The surface this nanobody covers on its target, a chalcone isomerase domain-containing protein from Shewanella, brings together strands bearing aromatic side chains, loops with mixed charges, and a helical stretch where a leucine lies among acidic residues.

Target sequence: MGKVLLLLLLSLSAQAADLDRLHKIGSAEMQYLFWTLYRAELYSAQPDYEASADKALKINYYRDIESDLLIEATVEQWRHLGYSDQQITSWQRHIQGLWPDVREGDSLTLWVNSQGDSYFYFGDKPLGQIQDRTFGEAFLAIWLSERTSEPELRQGLLGLRQ

Starting nanobody (VHH): EVQLVESGGGVVQPGRSLRLSCAASGFTISRGYMHWVRQAPGKGLEWIGNINRGGNTNYNPSLKSLVTISRDDSTNTLYLQMNSLRAEDTAIYYCARSRINIGGLFALKKFGPSWGKGTLVTVSS

A model of the two together, with the target as the first chain:
């Protein structure tokens, strides 16, 4: 009984966003006119970014942003990337009510494991698993697709500097 | 559904004070960034100021000595206190909500704020 409970507790702790176990691939700041909105950092279990390995995107906010604006911005970026309305609606349902409002200094992290399972964290606090294995790559595509609306942000995240 | 309803406008004599109210529904007013904006006849919009979630206020420097923004979280209501009113304060007064803590008219237009329909204040002898 105690060993089984301890293993379950360790399993829950192992699901925390422990970015120290990953390689930092790159980072970049999101600019809008005169304002810096956030700094993003990309991590991977491999020294080079590998889509099949554990990876994480950590967003460190410089501004206070309401969660419904974060969701609207996400949906807009998925439309820009050309995903279908059906896909976007399905993914949106997973994040509706999931993210808190963010304040300056807060972070929101997506972790996608090698199985394709996606987990969100607010700072160190787990927010939960996304019950759709297509979500993680679609969310990461907002920054990492060659069709991203922010190609300089993509360059910095991938360590390309150009 | 977010709704903002301004009230308290009307005709007032120069030198008097007036308090405008903005009743909010569909969101918690202390969670967001609330603004007052006005538009005088034949002029563009003028940002008056805002109040953030912590209760801190920021004002248009040209209006700072004339106005006070406050809110009552228990009634979900935003207020604008205006003192020593002048004829040039005649305007439609709007409350607005933004979802990001960037102030000013440009940010209000860009980040999809909710706006009330306004309340007319006429300062006339």
């Amino acid at each position: 009984m105690g060993k089984v409970l301890l293993l379950l507790l360790l399993s829950l702790s192992a699901q925390a966003a422990d970015l120290d176990r990953l390689h930092k691939i790159g980072s970049a700041e999101m600019q809008y006119l005169f304002w810096t909105l956030y700094r993003a950092e990309l991590y991977s279990a491999q020294p080079d970014y590998e889509a099949s390995a554990d990876k994480a995107l950590k967003i460190n906010y410089y501004r206070d942003i309401e969660s419904d604006l974060l969701i609207e911005a996400t949906v807009e970026q998925w439309r820009h990337l050309g995903y279908s309305d059906q896909q976007i609606t399905s993914w949106q349902r997973h994040i509706q009510g999931l993210w808190p409002d963010v304040r300056e200094g807060d972070s929101l992290t997506l972790w996608v494991n090698s199985q394709g399972d996606s987990y969100f964290y607010f700072g160190d606090k787990p927010l939960g698993q996304i019950q759709d294995r297509t979500f993680g790559e679609a969310f990461l595509a907002i920054w990492l697709s060659e069709r991203t609306s922010e190609p300089e942000l993509r360059q910095g995240l991938l360590g390309l500097r150009q | 559904e977010v709704q903002l309803v301004e009230s308290g406008g009307g005709v007032v004599q120069p030198g008097r004070s007036l308090r405008l109210s903005c009743a909010a529904s569909g969101f918690t007013i202390s969670r967001g960034y609330m603004h007052w904006v006005r538009q005088a006849p034949g002029k563009g919009l003028e940002w008056i100021g805002n109040i953030n979630r912590g209760g801190n206020t920021n004002y248009n420097p040209s209006l700072k000595s004339l106005v006070t923004i406050s809110r009552d979280d228990s009634t979900n209501t935003l207020y604008l206190q205006m003192n020593s009113l002048r004829a040039e304060d005649t305007a439609i007064y709007y409350c607005a909500r933004s979802r990001i803590n960037i102030g000013g008219l440009f940010a209000l237009k860009k980040f999809g704020p909710s706006w009330g329909k306004g309340t007319l204040v006429t300062v006339s002898s």

Nothing here rests on measurement: every structure and every outcome is a computed prediction. Residues are numbered sequentially along each chain, not by an antibody scheme. Each variant is made from the best design so far and compared with it.

## I100→N

In CDR3, binder I100 rests against target R63, I65 and L69. Were the binder to carry I100→N, how would it fare?

Prediction: Likely far worse than the starting design, so isoleucine stays. The variant cannot be placed reliably on the target. A polar amide probably suits the hydrophobic surface of I65 and L69 poorly.

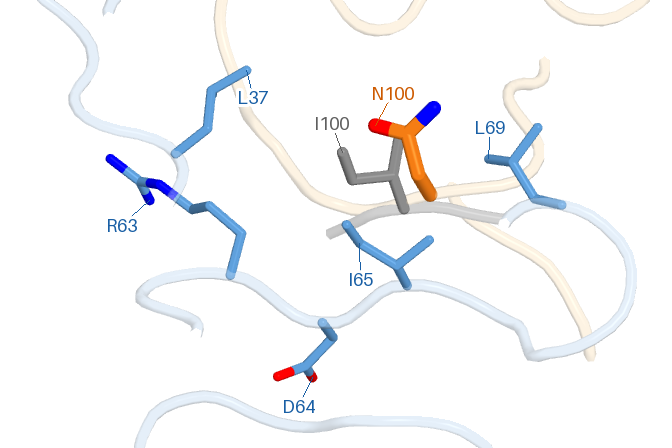
I100→N near target L37, R63, D64, I65 and L69, with the old side chain gray, the new one orange and target residues blue. Dashes in these pictures mark polar contacts in a single prediction; the description keeps to bonds found in a majority of the models.

## I100→L

Suppose we can afford only variants expected to improve binding. Does I100→L, at the same contact with target R63, I65 and L69, qualify?

Prediction: It doesn't; expected binding goes down, and isoleucine stays. Again no trustworthy arrangement emerges. Leucine matches isoleucine in size and greasiness, which suggests that the branching of the side chain matters too.

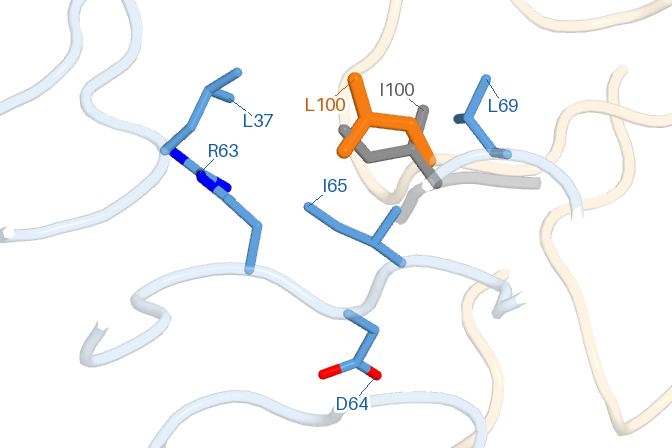
I100→L beside target L37, R63, D64, I65 and L69.

## R31→S

Binder R31, in CDR1, forms a salt bridge with target D101. Is there any binding penalty from R31→S?

Prediction: None to speak of, and no bonus either, so arginine remains. Serine only grazes target E66, and binder I100 loses contact with target R63. The lost salt bridge apparently contributes little.

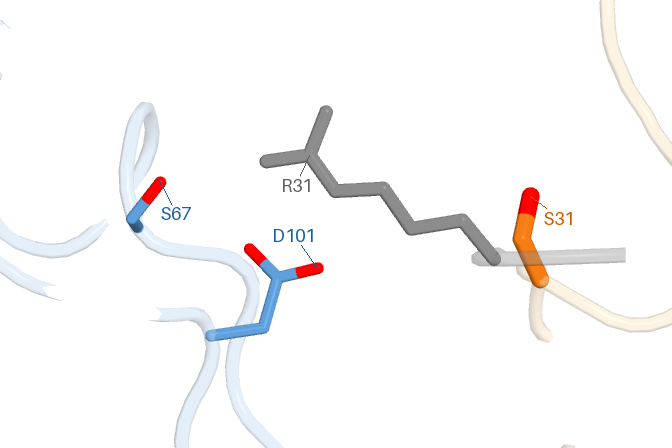
R31→S with target S67 and D101.

## N101→F

Binder N101, in CDR3, lies against target D64 and hydrogen-bonds to its backbone through both main chain and side chain. How would a binder carrying N101→F fare?

Prediction: Likely far worse, and the mutation is dropped. The modelled complex is too uncertain to read contacts from. A bulky, wholly nonpolar ring may be a poor neighbor for this polar stretch of backbone.

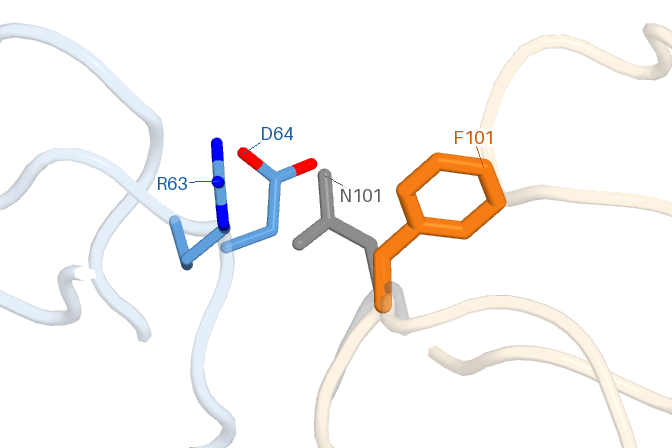
N101→F beside target R63 and D64.

## N101→S

N101→S replaces the same asparagine, the partner of target D64. If only improvements earn a place, does this one?

Prediction: It doesn't; computed binding is about flat, and asparagine stays. Serine preserves the hydrogen bonds and packing with D64, so a small polar residue seems sufficient. Elsewhere, binder K110 gains a salt bridge to target E76, while binder I100 leaves target R63.

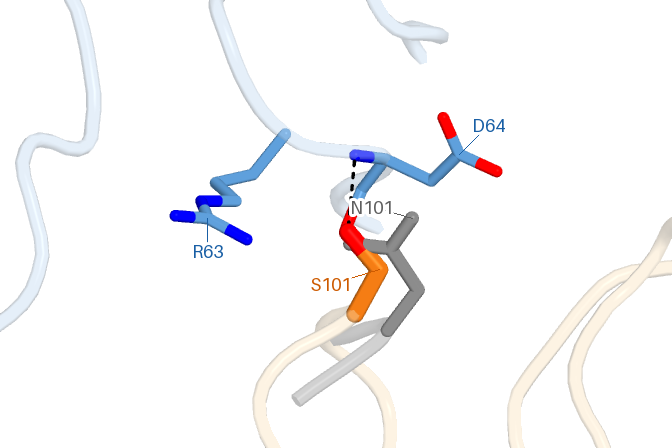
N101→S beside target R63 and D64.

## G103→P

Binder G103, in CDR3, has no lasting contact with the target. Does G103→P carry a binding penalty?

Prediction: None; it brings a bonus, and this becomes the best design so far. Proline settles against target W35, although binder I100 loses its contact with target R63. Proline rings pair well with aromatic faces, and replacing a flexible glycine may also steady the loop.

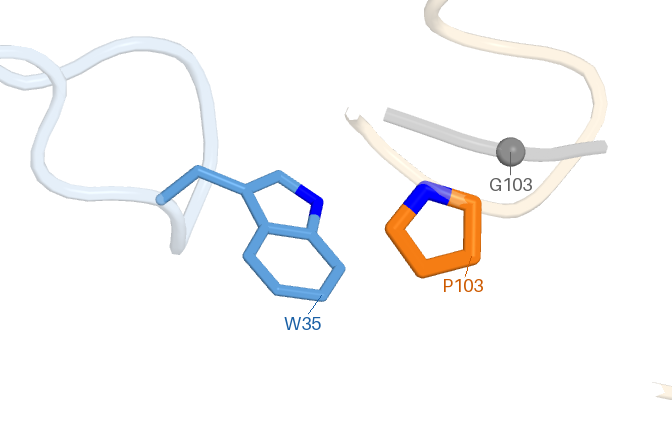
G103→P with target W35.

## F111→P

Binder F111, in CDR3, touches target Y32 and L69. Were the binder to carry F111→P, how would it compare?

Prediction: Likely far worse than the best design so far, so phenylalanine stays. No dependable placement is found. Proline probably cannot span the gap between those target residues, and it may distort the loop.

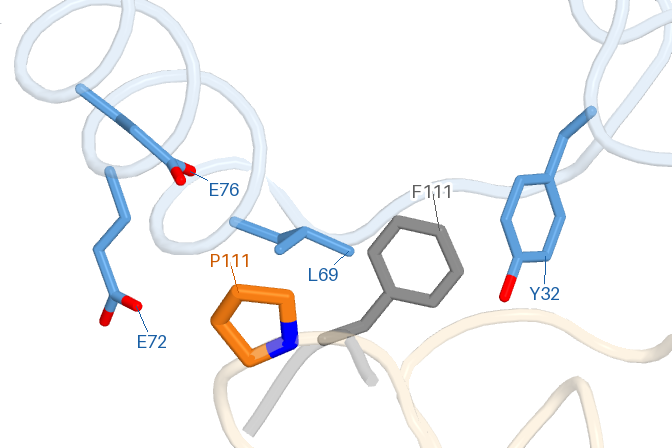
F111→P laid onto the earlier design's pose, with target Y32, L69, E72 and E76.

## S98→R

Binder S98, in CDR3, only brushes target E66. On a budget reserved for improvements, does S98→R qualify?

Prediction: It doesn't; modelled binding falls, and serine remains. Arginine likewise only brushes E66, while binder R97 gains a salt bridge to target D68. These contacts do not explain the decline.

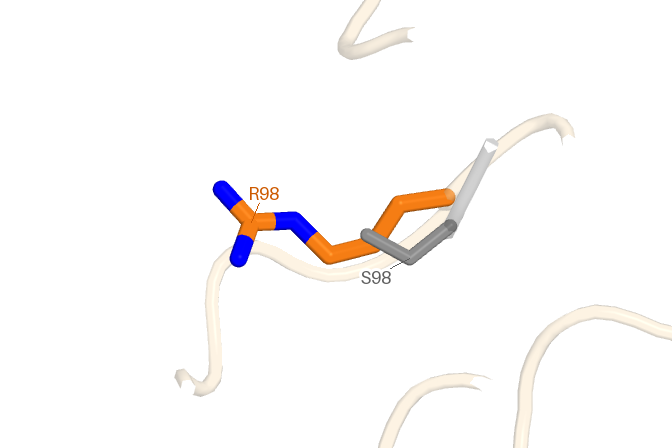
S98→R, with no target residue close enough to be drawn.

## N101→H

In the best design so far, binder N101 leans on target R63 and D64 and hydrogen-bonds to the D64 backbone. Any penalty from N101→H?

Prediction: Essentially none, but no bonus, so asparagine stays. Histidine keeps only the bond between the backbones, while binder I102 gains contact with target R63 and binder F106 with target W35. Those gains may compensate. Since this ring is tolerated, phenylalanine's trouble may lie in its lack of polarity or its somewhat greater bulk.

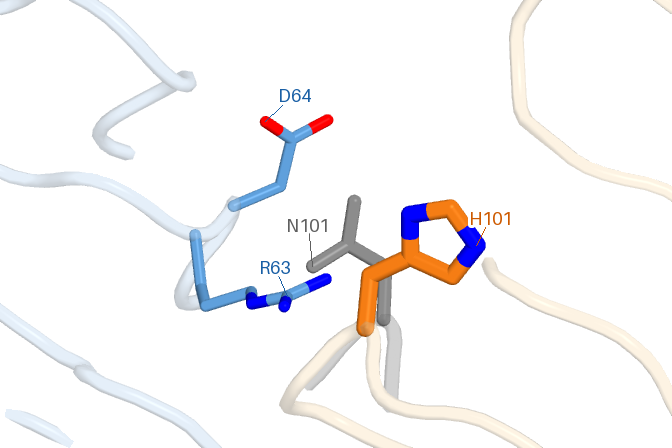
N101→H beside target R63 and D64.

## R99→K

Binder R99, in CDR3, forms salt bridges with target D68 and E72, lies along E66, D68 and L69, and bonds backbone to backbone with E66. How would the binder fare with R99→K?

Prediction: Likely worse, so arginine stays. Lysine retains the contacts with target E66, L69 and E72 but loses D68. Its compact charged tip probably cannot bridge the helix's acids as arginine's broad guanidinium group does.

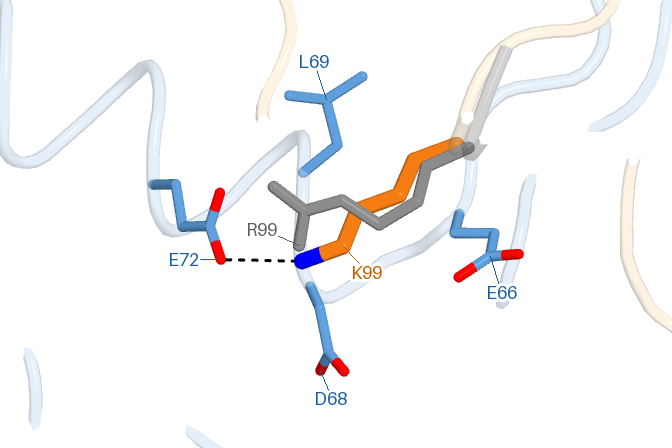
R99→K with target E66, D68, L69 and E72.

## P113→A

Binder P113, late in CDR3, makes no consistent contact with the target. If we pay only for improvements, does P113→A qualify?

Prediction: It qualifies; expected binding goes up, and the mutation is carried forward. Alanine makes no consistent contact either, so the interface offers no explanation. Releasing proline's backbone constraint may let the loop sit more comfortably.

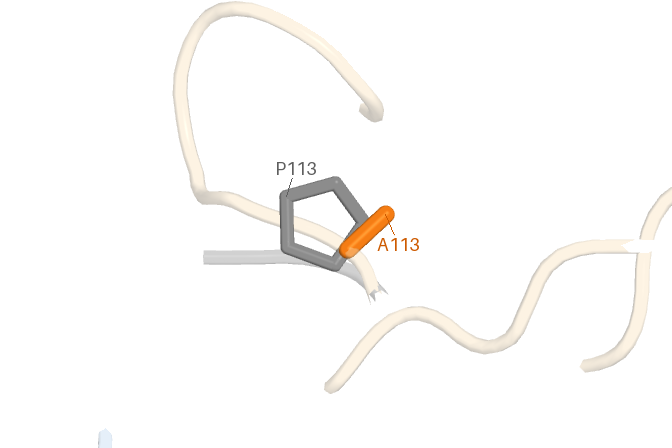
P113→A, with no target residue near enough to show.

## R99→T

Binder R99 still pairs with target D68 and E72 and touches E66 and L69. Is there a binding penalty from R99→T?

Prediction: Yes, a large one, and arginine is retained. Threonine keeps the backbone bond to E66 and the packing against E66 and L69, but makes no salt bridge. Read alongside lysine, this suggests that both positive charge and reach matter here.

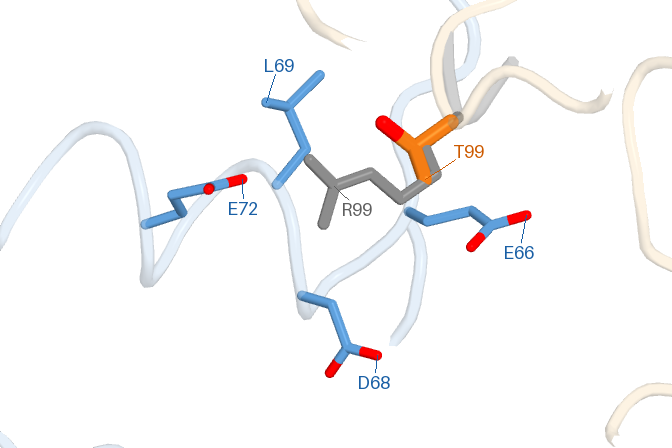
R99→T with target E66, D68, L69 and E72.

## I102→S

Binder I102, in CDR3, nestles against target W35 and R63. Were the binder to carry I102→S, how would it do?

Prediction: Likely far worse, so isoleucine stays. Serine still touches W35 but loses R63, which binder I100 now contacts. A small hydroxyl side chain probably buries much less of the tryptophan and of the arginine's hydrocarbon stem.

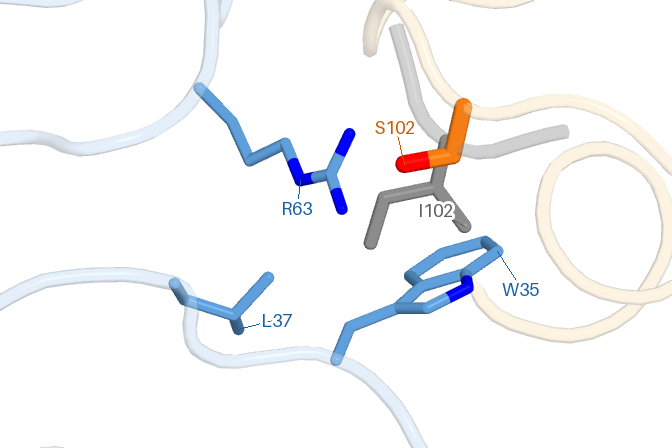
I102→S with target W35, L37 and R63.

## F106→D

Binder F106, in CDR3, presses against target Y32 and L33. With room only for improvements, does F106→D make the cut?

Prediction: It does; computed binding rises, and the mutation is kept. Aspartate still touches L33, and its backbone now hydrogen-bonds to Y32. That bond may outweigh the lost aromatic packing, though nothing shows that the negative charge itself helps.

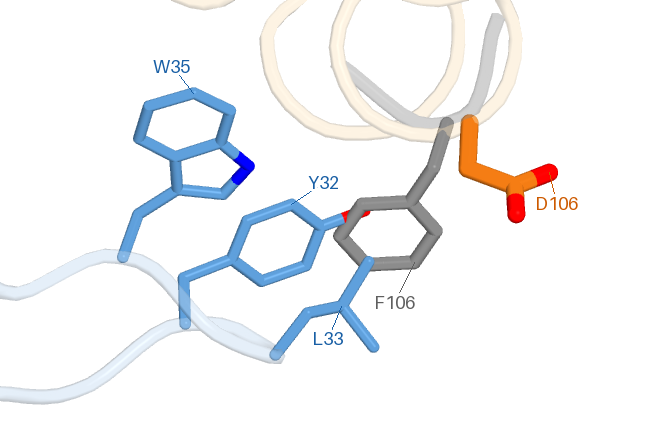
F106→D with target Y32, L33 and W35.

## N52→W

Binder N52, in CDR2, has no stable contact with the target. Any binding penalty from N52→W?

Prediction: None; it is a bonus, and the mutation is carried forward. Tryptophan has no stable target contact either, but binder Y33 regains the hydrogen bond to target D64 that it has in the starting design. The large ring may act indirectly by bracing that tyrosine.

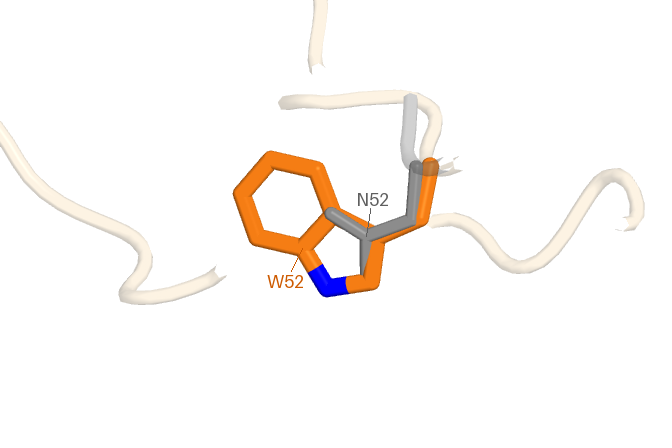
N52→W, with no target residue close enough to appear.

## What does this target want from a binder?

The best design overall carries N52→W/G103→P/F106→D/P113→A. It is predicted to bind far better than the start, and its interface is modelled with confidence.

Final sequence: EVQLVESGGGVVQPGRSLRLSCAASGFTISRGYMHWVRQAPGKGLEWIGNIWRGGNTNYNPSLKSLVTISRDDSTNTLYLQMNSLRAEDTAIYYCARSRINIPGLDALKKFGASWGKGTLVTVSS

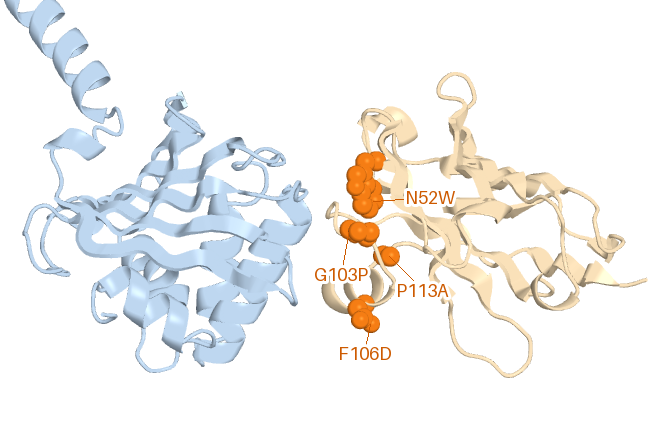
The whole final complex, with the target pale blue, the binder pale orange and the side chains that differ from the start as orange spheres.

The predictions favor an interface carried mainly by CDR3. They favor arginine at binder position 99, reaching target D68 and E72, together with well-fitted hydrophobic side chains: binder I100 on target I65 and L69, binder I102 on target W35 and R63, and binder F111 on target Y32 and L69. At binder position 101 they accept a polar residue that preserves the backbone bond to target D64, with asparagine, serine and histidine about equal.

Around this core, they favor binder P103 against target W35 and binder D106 with its backbone bonded to target Y32. Binder W52 and A113 also help, probably by shaping the nanobody itself, while arginine at binder position 31 appears dispensable.

On the binder, the predictions argue against shortening or neutralizing R99, putting small polar residues at 100 or 102, and even exchanging I100 for leucine. They also disfavor phenylalanine at 101, proline at 111 and arginine at 98.